The surface this binder covers is a sheet of strands rich in phenylalanine and tyrosine, with a histidine and several threonines alongside. Next to it are a loop carrying an arginine and two glutamates, and a short helix. It belongs to an immunoglobulin V-set domain-containing protein from the sea cucumber Holothuria leucospilota, and the sequence here may be just one domain of that protein.

Target: MCEHRQYLELGKSGIISCSFQEGFFGVFWFNTTNYRSEEPILHFTQSSKTGVGYTSGEYDVLENGSLVIINVTFQHETSFTVAYFQSQRDAALYYDVKVVVLGR

The binder is a nanobody, which starts as: QVQLQESGGGSVQAGGSLRLSCVASGSISGINLMDWYRQAPGKQRELVAGITRSGRTNYGDFVKGRFTISRDNAKNTVYLQMDSLKPEDTAVYYCAALVLGPDDDLGYYWGHGTQVTVSS

Predicted starting complex, target first:
């Protein structure tokens, strides 16, 4: 579960916090709510992190599945979606998070 | 159901090349992204390469330009061209894919793996 609205500070590292059950299979993070037509910025499964947003250094992911924005800018003031898998065979659960950037 | 099938593994001398393929089949509305991973005995599985639906790629640091990932969406296939192979590249190589299923829900699938052996 993720709070629908989260506040991050401009120019700092920010965390989009979520509370997932221990032992979850994986998370796929999108910087859009249109995940059916877009691609994830990163994903984290079985302790393995990858994705173009991760390798570029723009994003990271915590072991609990929460998304890290390494350097918060106003371009990050958008809605994110996480596709969460408790197990590999389960259907994903989806959580949308509106990020508000403080420091305008 | 979605199934991923790897092929193209085998034995090769150091400095040689191999081309791996991974074909996705089953109830597929669309393939979002595909990845290649590898796992050597006694080591953790590690990313080799990934490619998104728009064709953006990323590589593990150890690749250093030696491998190239590509995809053919018409054939639901991803390729890994591996050049300048080293004994350290010996591993089982797995493909994985994030796909959009028949109910427009995402699913993440792994193949069974293909052995690559690089001898000195």
């Amino acid at each position: 579960m993720c709070e629908h609205r989260q506040y991050l500070e401009l120019g700092k590292s920010g965390i989009i916090s979520c509370s997932f059950q221990e032992g979850f299979f994986g998370v796929f993070w999108f910087n859009t709510t249109n995940y059916r037509s877009e691609e994830p910025i990163l994903h984290f499964t079985q302790s393995s992190k990858t994705g173009v947003g991760y390798t570029s250094g723009e994003y990271d992911v915590l072991e609990n599945g929460s998304l890290v924005i390494i350097n918060v800018t106003f371009q990050h003031e958008t809605s994110f979606t996480v596709a969460y898998f408790q197990s590999q065979r389960d259907a994903a659960l989806y959580y949308d998070v509106k990020v508000v950037v403080l420091g305008r | 159901q979605v199934q991923l099938q790897e092929s193209g593994g085998g034995s090769v001398q150091a400095g040689g090349s191999l081309r791996l393929s991974c074909v996705a089949s089953g109830s597929i509305s669309g393939i979002n992204l595909m990845d290649w991973y590898r796992q050597a005995p006694g080591k953790q599985r590690e990313l080799v390469a990934g490619i998104t639906r728009s064709g953006r790629t990323n590589y593990g640091d150890f690749v250093k330009g030696r491998f190239t990932i590509s995809r053919d969406n018409a054939k639901n296939t991803v390729y890994l061209q591996m050049d300048s192979l080293k004994p350290e590249d010996t591993a089982v190589y797995y493909c994985a894919a994030l796909v959009l299923g028949p109910d427009d829900d995402l699913g993440y699938y792994w193949g069974h793996g293909t052995q690559v052996t690089v001898s000195s």

Residues are numbered sequentially along each chain, not by an antibody scheme. All structures and binding effects here are computed, and none are measured.

At the start, the nanobody's CDR3 loop lies across the aromatic patch, CDR1 sits by target Pro40 and His43, and CDR2 reaches the charged loop and the helix. Each trial modifies the best design so far, called the reference, and is compared with it.

Trial 1 makes two replacements, Arg56Tyr in CDR2 and Pro102Glu in CDR3. Arg56 rests against target Val52, while Pro102 has no lasting contact with the target. The modeled complex suggests that the pair tightens binding, and it becomes the reference. Tyr56 stays against Val52 and adds a hydrogen bond to target Thr55, while Glu102 remains out of contact. Elsewhere, binder Tyr37 gains a hydrogen bond to target Thr45, and binder Tyr108 reaches target Phe85. A ring tipped with a hydroxyl plausibly suits a helix offering valine and threonine, though neither replacement can be credited alone.

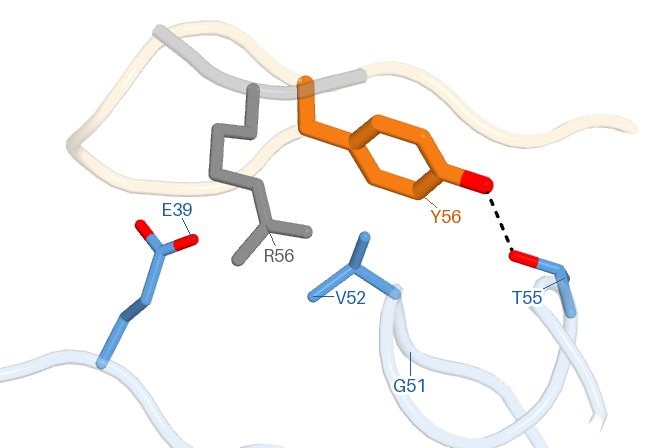
Arg56Tyr beside target Val52 and Thr55, with the old side chain in gray, the new one in orange and target residues in blue. Only one of the repeated predictions is pictured each time, with dashes for its possible hydrogen bonds; the text counts only contacts that most of the models share.

Trial 2 combines Thr52Arg and Tyr108Trp. Binder Thr52 touches and hydrogen bonds to target Glu39. Tyr108 lies against target Phe25, Phe28, Thr45 and Phe85, with a hydrogen bond to the threonine. For predicted binding, the combination is beneficial, and both replacements are carried forward. Arg52 lies along Glu39 and bonds to the backbone of target Pro40. Trp108 keeps the tyrosine's neighbors without its hydrogen bond. Its larger ring may cover the phenylalanines better, but this trial cannot separate the two effects.

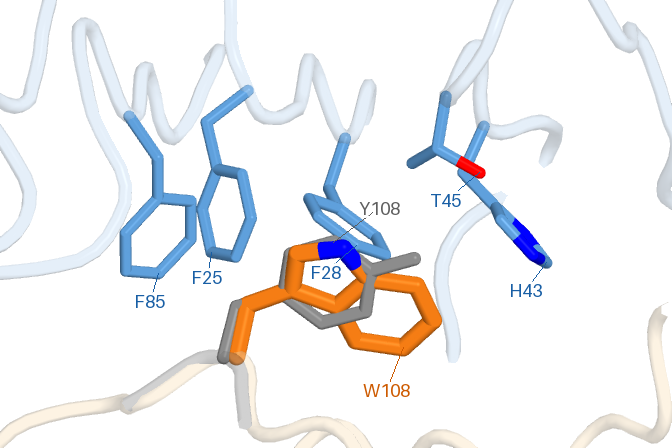
Tyr108Trp among target Phe25, Phe28, Thr45 and Phe85.

Trial 3 tries Tyr56Met with Leu98Met. Tyr56 meets target Val52 and Thr55, and Leu98, in CDR3, sits on target Phe28 and Phe85. Put simply, this binder is predicted to stick far less tightly, so the reference stands. The variant cannot be placed reliably on the target, which leaves its contacts unknown. Flexible methionines may be poor substitutes for a rigid ring and a compact, branched side chain.

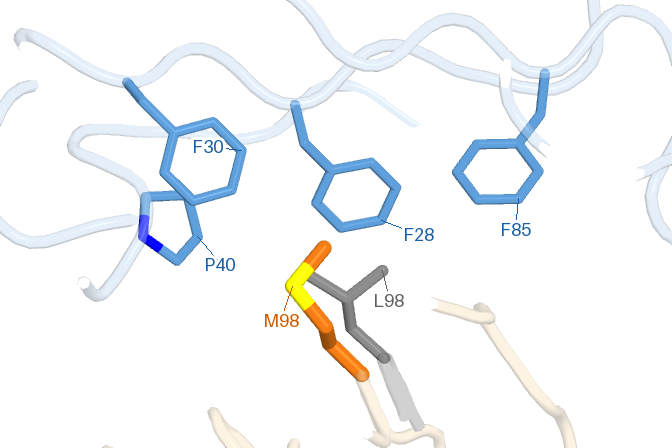
Leu98Met near target Phe28, Phe30, Pro40 and Phe85.

Trial 4 reverses a charge with Arg52Asp, where the arginine touches target Glu39 and bonds to the Pro40 backbone. Judged against the reference, this confers essentially no change in predicted binding, and arginine stays. Asp52 puts a negative charge close to Glu39, and binder Ser54 loses its hydrogen bonds to that glutamate. Meanwhile binder Arg53 gains contacts with target Glu38 and Glu39, and binder Leu33 with target Phe28, which may offset the cost.

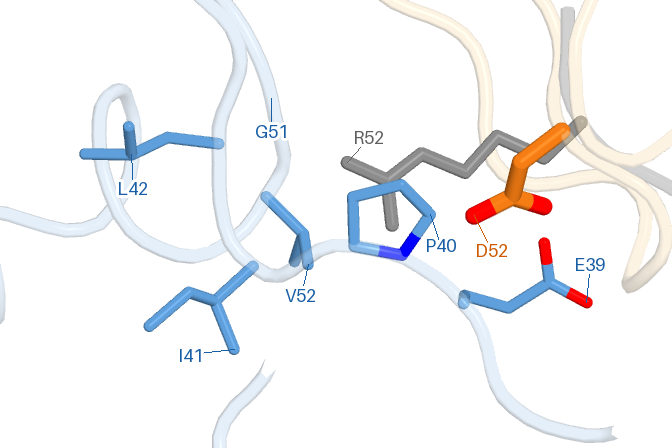
Arg52Asp on the binder, with target Glu39, Pro40 and Val52.

Trial 5 makes Ser54Asn in CDR2. The serine hydrogen bonds to target Glu39 through both its backbone and its side chain. The model suggests that the replacement greatly loosens binding, and it is dropped. Asn54 keeps both kinds of bond and also presses against Glu39, so lost contacts do not explain the result. The larger side chain may crowd a spot that serine fits.

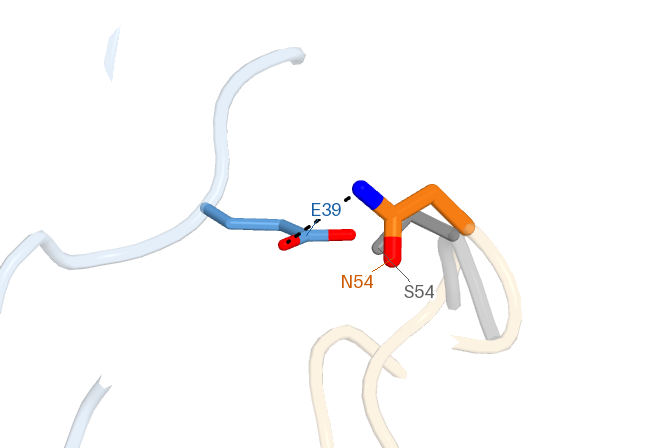
Ser54Asn next to target Glu39.

Trial 6 pairs Arg52Lys with Leu98Arg, changing the residue beside target Glu39 and Pro40 and the one on target Phe28 and Phe85. For computed binding, the pair is strongly detrimental, and neither is kept. No dependable bound arrangement emerges. Lysine preserves the charge at binder position 52, so the likelier cause is Arg98, which would bring a charge that prefers water into a nonpolar patch.

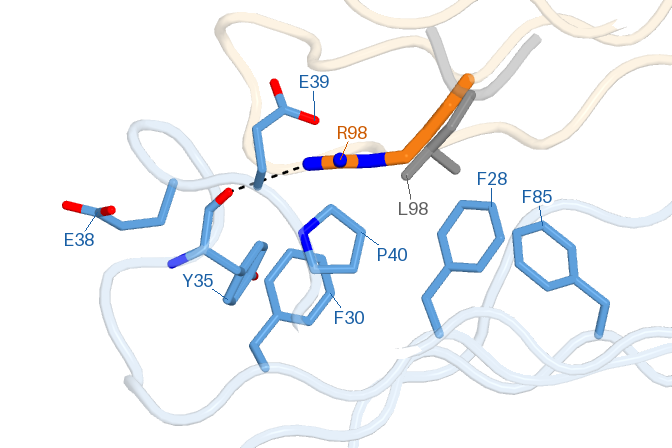
Leu98Arg with target Phe28, Phe30, Glu39 and Phe85.

Trial 7 tests Arg52Glu, again replacing the arginine that meets target Glu39 and the Pro40 backbone. The binder is expected to stick about as well as before, and the reference is unchanged. Glu52 lies against Glu39 despite their like charges. Since both acidic residues match arginine here, charge pairing with Glu39 seems to contribute little from this position, perhaps because water screens the charges.

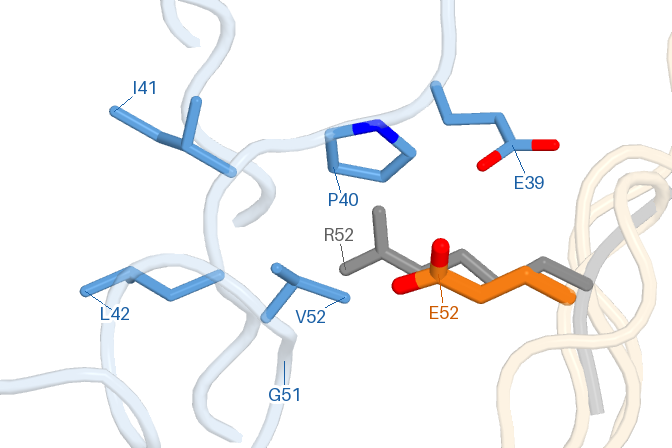
Arg52Glu near target Glu39, Pro40, Ile41 and Leu42.

Trial 8 makes Leu98Tyr on its own, at the contact with target Phe28 and Phe85. Against the reference, it confers greatly diminished binding in the prediction, so leucine remains. The model finds no convincing placement for this variant. An aromatic ring might seem a natural partner for phenylalanines, but tyrosine is longer and stiffer than leucine, and there may be no room for it.

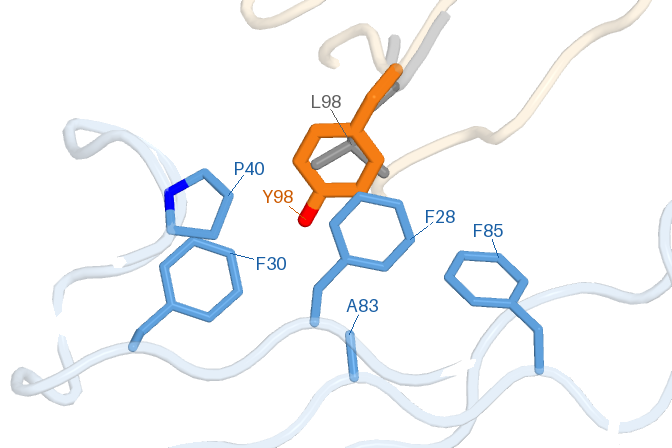
Leu98Tyr among target Phe28, Phe30, Ala83 and Phe85.

Trial 9 introduces Gly30Ser in CDR1, where the glycine makes no persistent contact with the target. The modeled complex suggests tighter binding, and this design becomes the reference. Ser30 does not settle against the target either, so contacts offer no explanation. Serine allows fewer backbone shapes than glycine and might steady the loop.

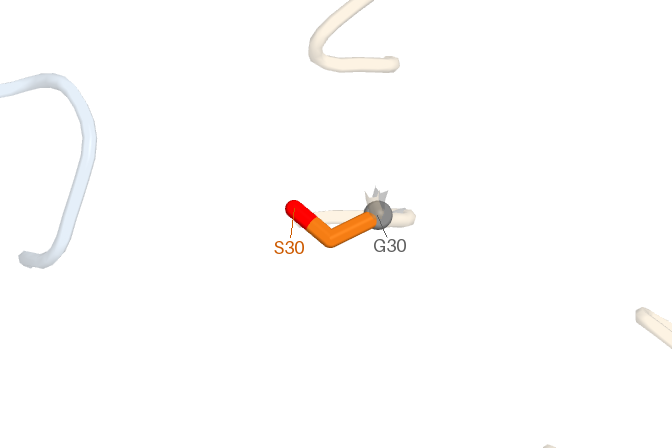
Gly30Ser, with no target residue close enough to be drawn.

Trial 10 combines Ser54Met and Asp104Ala. Ser54 hydrogen bonds to target Glu39, while Asp104, in CDR3, leans on target Arg36 and bonds to it through the binder's backbone. For predicted binding, the pair is highly detrimental and is discarded. Both backbone bonds survive, but Met54 touches Glu39 without a side-chain hydrogen bond, and Ala104 no longer leans on Arg36. New contacts elsewhere, including binder Trp110 with target Gln88, do not make up the difference. Either replacement could be responsible, since each puts a nonpolar side chain beside a charged target residue.

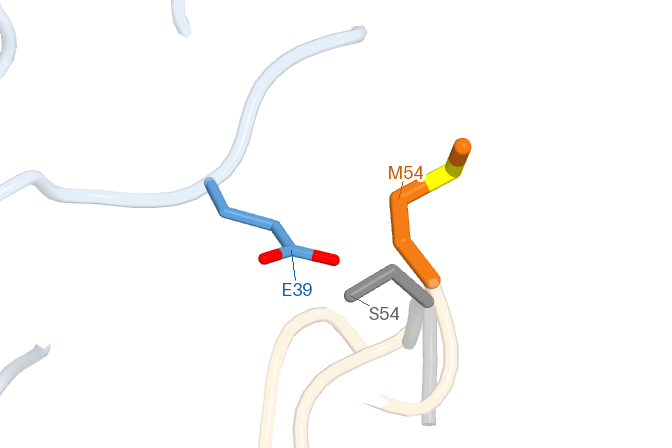
Ser54Met next to target Glu39.

Trial 11 makes Asn32Gly and Asp104Gly. Asn32, in CDR1, hydrogen bonds to the backbone of target Glu38, and Asp104 lies against target Arg36. In short, the binder is predicted to stick less tightly, and the reference holds. Gly32 falls out of contact, and Gly104 keeps only its backbone bond. Hydrogen bonds from binder Arg53 to target Ser37 and from binder Asp105 to target Tyr94 also disappear. The glycines remove contact surface and may make both loops floppier.

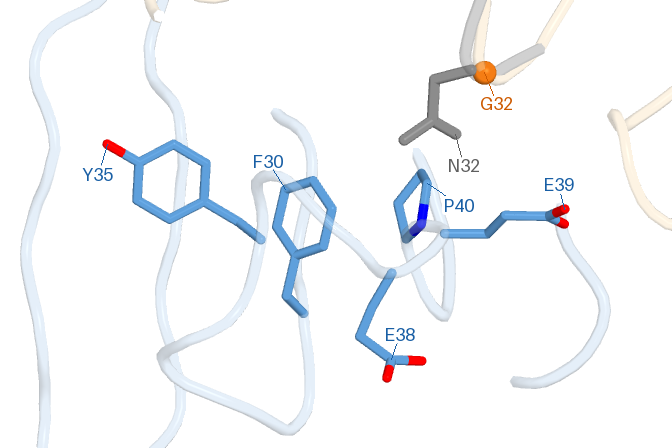
Asn32Gly near target Phe30, Tyr35, Glu38 and Glu39.

Trial 12 brings in Arg52Gln and Leu98Gln. In the current reference, Arg52 rests on target Glu39 and Leu98 on target Phe28 and Phe85. Judged against that design, the pair confers much weaker modeled binding and is set aside. How the variant would sit on the target is uncertain. Given the tolerance already seen at binder position 52, a polar amide facing the phenylalanines is the more probable cause.

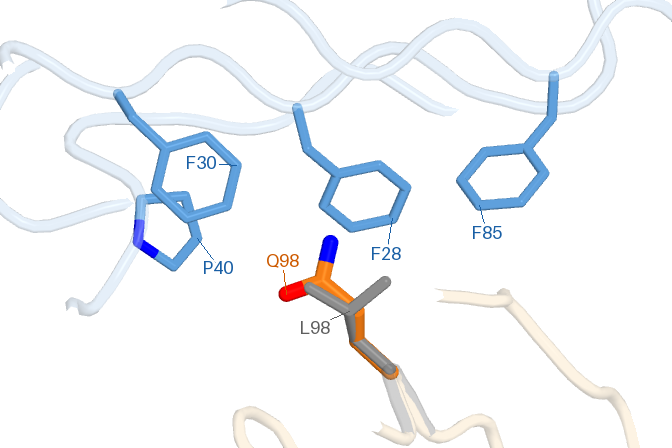
Leu98Gln, with the variant laid onto the earlier design's pose, near target Phe28, Phe30 and Phe85.

Trial 13 tests Asn32Leu, replacing the side chain that bonds to the backbone of target Glu38. The model suggests that binding is about unchanged, and asparagine is retained. Leu32 gives up the hydrogen bond and touches target Phe30, while binder Arg53 gains bonds to the backbone of target Arg36 and Glu38. This position borders both the charged loop and the aromatic patch, so one kind of contact can apparently stand in for another.

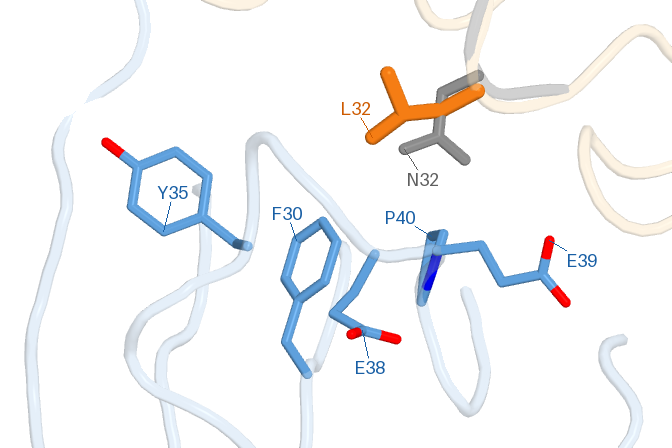
Asn32Leu with target Phe30, Tyr35, Glu38 and Pro40.

Trial 14 pairs Tyr56His with Leu106Ile. Tyr56 now contacts only target Val52. Leu106, in CDR3, nestles against target Phe30, Tyr35 and Tyr94, and its backbone bonds to Tyr94. The computed effect on binding is detrimental, so neither replacement is adopted. His56 still touches Val52. Ile106 holds on to Tyr94 but exchanges Phe30 and Tyr35 for target Phe85. Isoleucine branches closer to the backbone than leucine, which may spoil the fit, although the smaller ring at position 56 could also contribute.

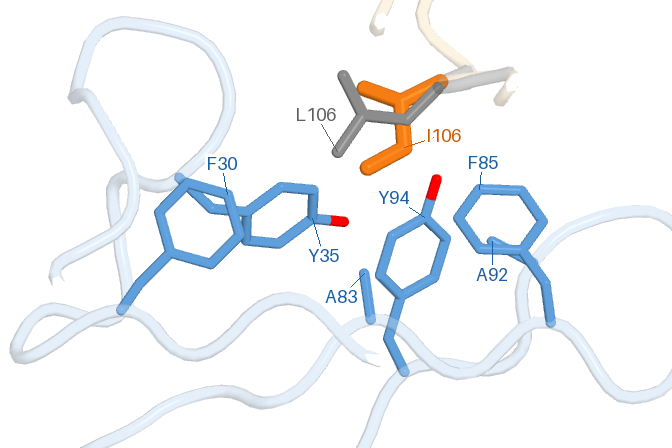
Leu106Ile among target Phe30, Tyr35, Phe85 and Tyr94.

Trial 15 makes Leu98Phe, once more at the contact with target Phe28 and Phe85. Put simply, the binder is expected to stick far less tightly, and leucine stays. There is no trustworthy model of the new contacts. Phenylalanine lacks tyrosine's hydroxyl yet also fares badly, which suggests that being nonpolar is not enough here and that size and shape matter too.

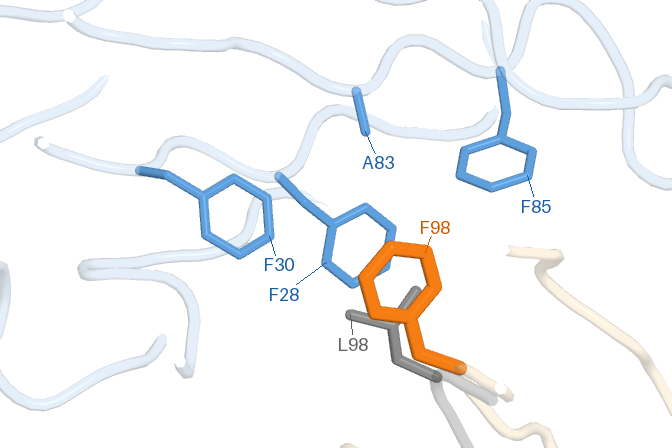
Leu98Phe near target Phe28, Phe30, Ala83 and Phe85.

Trial 16 combines Asp35Leu in CDR1 and Asn58Leu in CDR2. Asp35 hydrogen bonds to target His43, and Asn58 to target Thr50. Compared with the reference, the pair confers sharply diminished predicted binding and is not carried forward. The variant has no well-defined position on the target. A leucine side chain can make neither hydrogen bond, which is a plausible cause, though the share of each replacement is unknown.

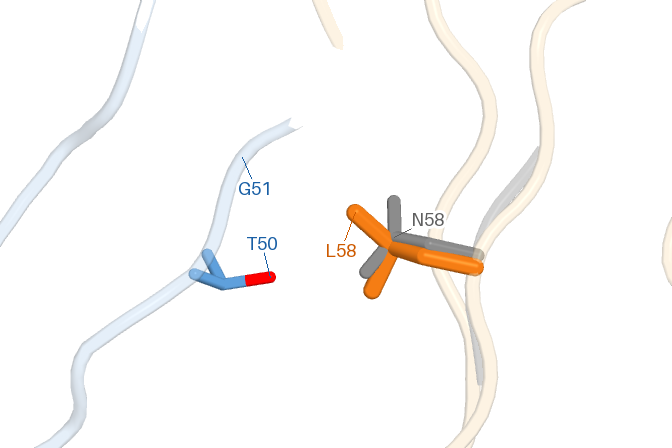
Asn58Leu beside target Thr50 and Gly51.

Trial 17 tries Trp108Phe, where the tryptophan covers target Phe25, Phe28, Thr45 and Phe85. The modeled complex suggests looser binding, so tryptophan is kept. Phe108 touches the same residues, but its smaller ring probably covers less of them. That fits the idea that tryptophan helps in trial 2, without directly testing it against tyrosine.

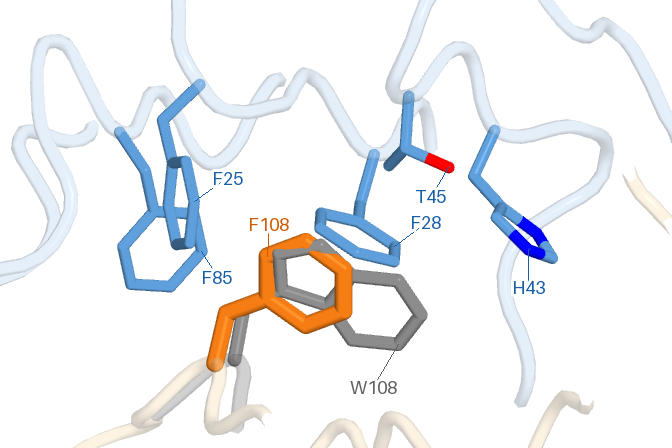
Trp108Phe among target Phe25, Phe28, Thr45 and Phe85.

The best design overall is the one from trial 9, carrying Gly30Ser, Thr52Arg, Arg56Tyr, Pro102Glu and Tyr108Trp. It is predicted to bind far better than the starting nanobody, and its interface is modeled with confidence.

Final design: QVQLQESGGGSVQAGGSLRLSCVASGSISSINLMDWYRQAPGKQRELVAGIRRSGYTNYGDFVKGRFTISRDNAKNTVYLQMDSLKPEDTAVYYCAALVLGEDDDLGWYWGHGTQVTVSS

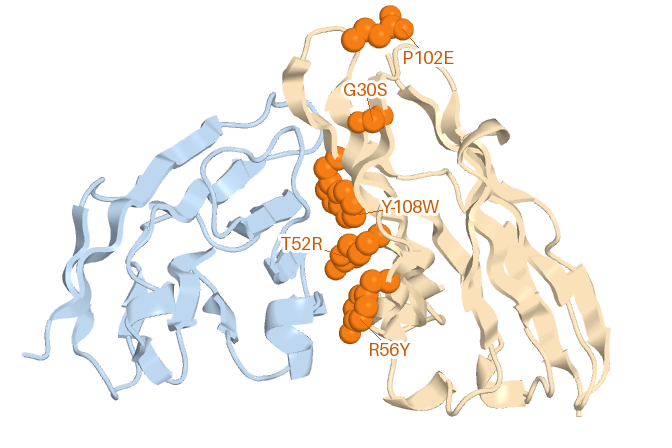
The whole final complex, with the target in pale blue, the binder in pale orange and the side chains that differ from the start as orange spheres.

On this target, the predictions favor a CDR3 whose nonpolar side chains closely fit the aromatic patch. That means leucine at binder position 98 against target Phe28 and Phe85, and the broad ring of tryptophan at 108. Leucine at 106 and, over the helix, tyrosine at 56 also look preferable, though the evidence for them comes from paired replacements.

Around that patch, the predictions favor small polar side chains, most clearly binder Ser54 at target Glu39. Binder Asp35, Asn58 and Asp104, facing target His43, Thr50 and Arg36 respectively, seem worth keeping, although none is tested alone. Serine is favored over glycine at binder position 30 even without a contact. There is more freedom at 52, which accepts either charge, and at 32, which accepts asparagine or leucine. The changes to avoid are aromatic rings at 98 (and probably polar or charged groups there), larger side chains at 54, a smaller ring at 108, and exchanging several polar contacts at once for nonpolar side chains or glycine.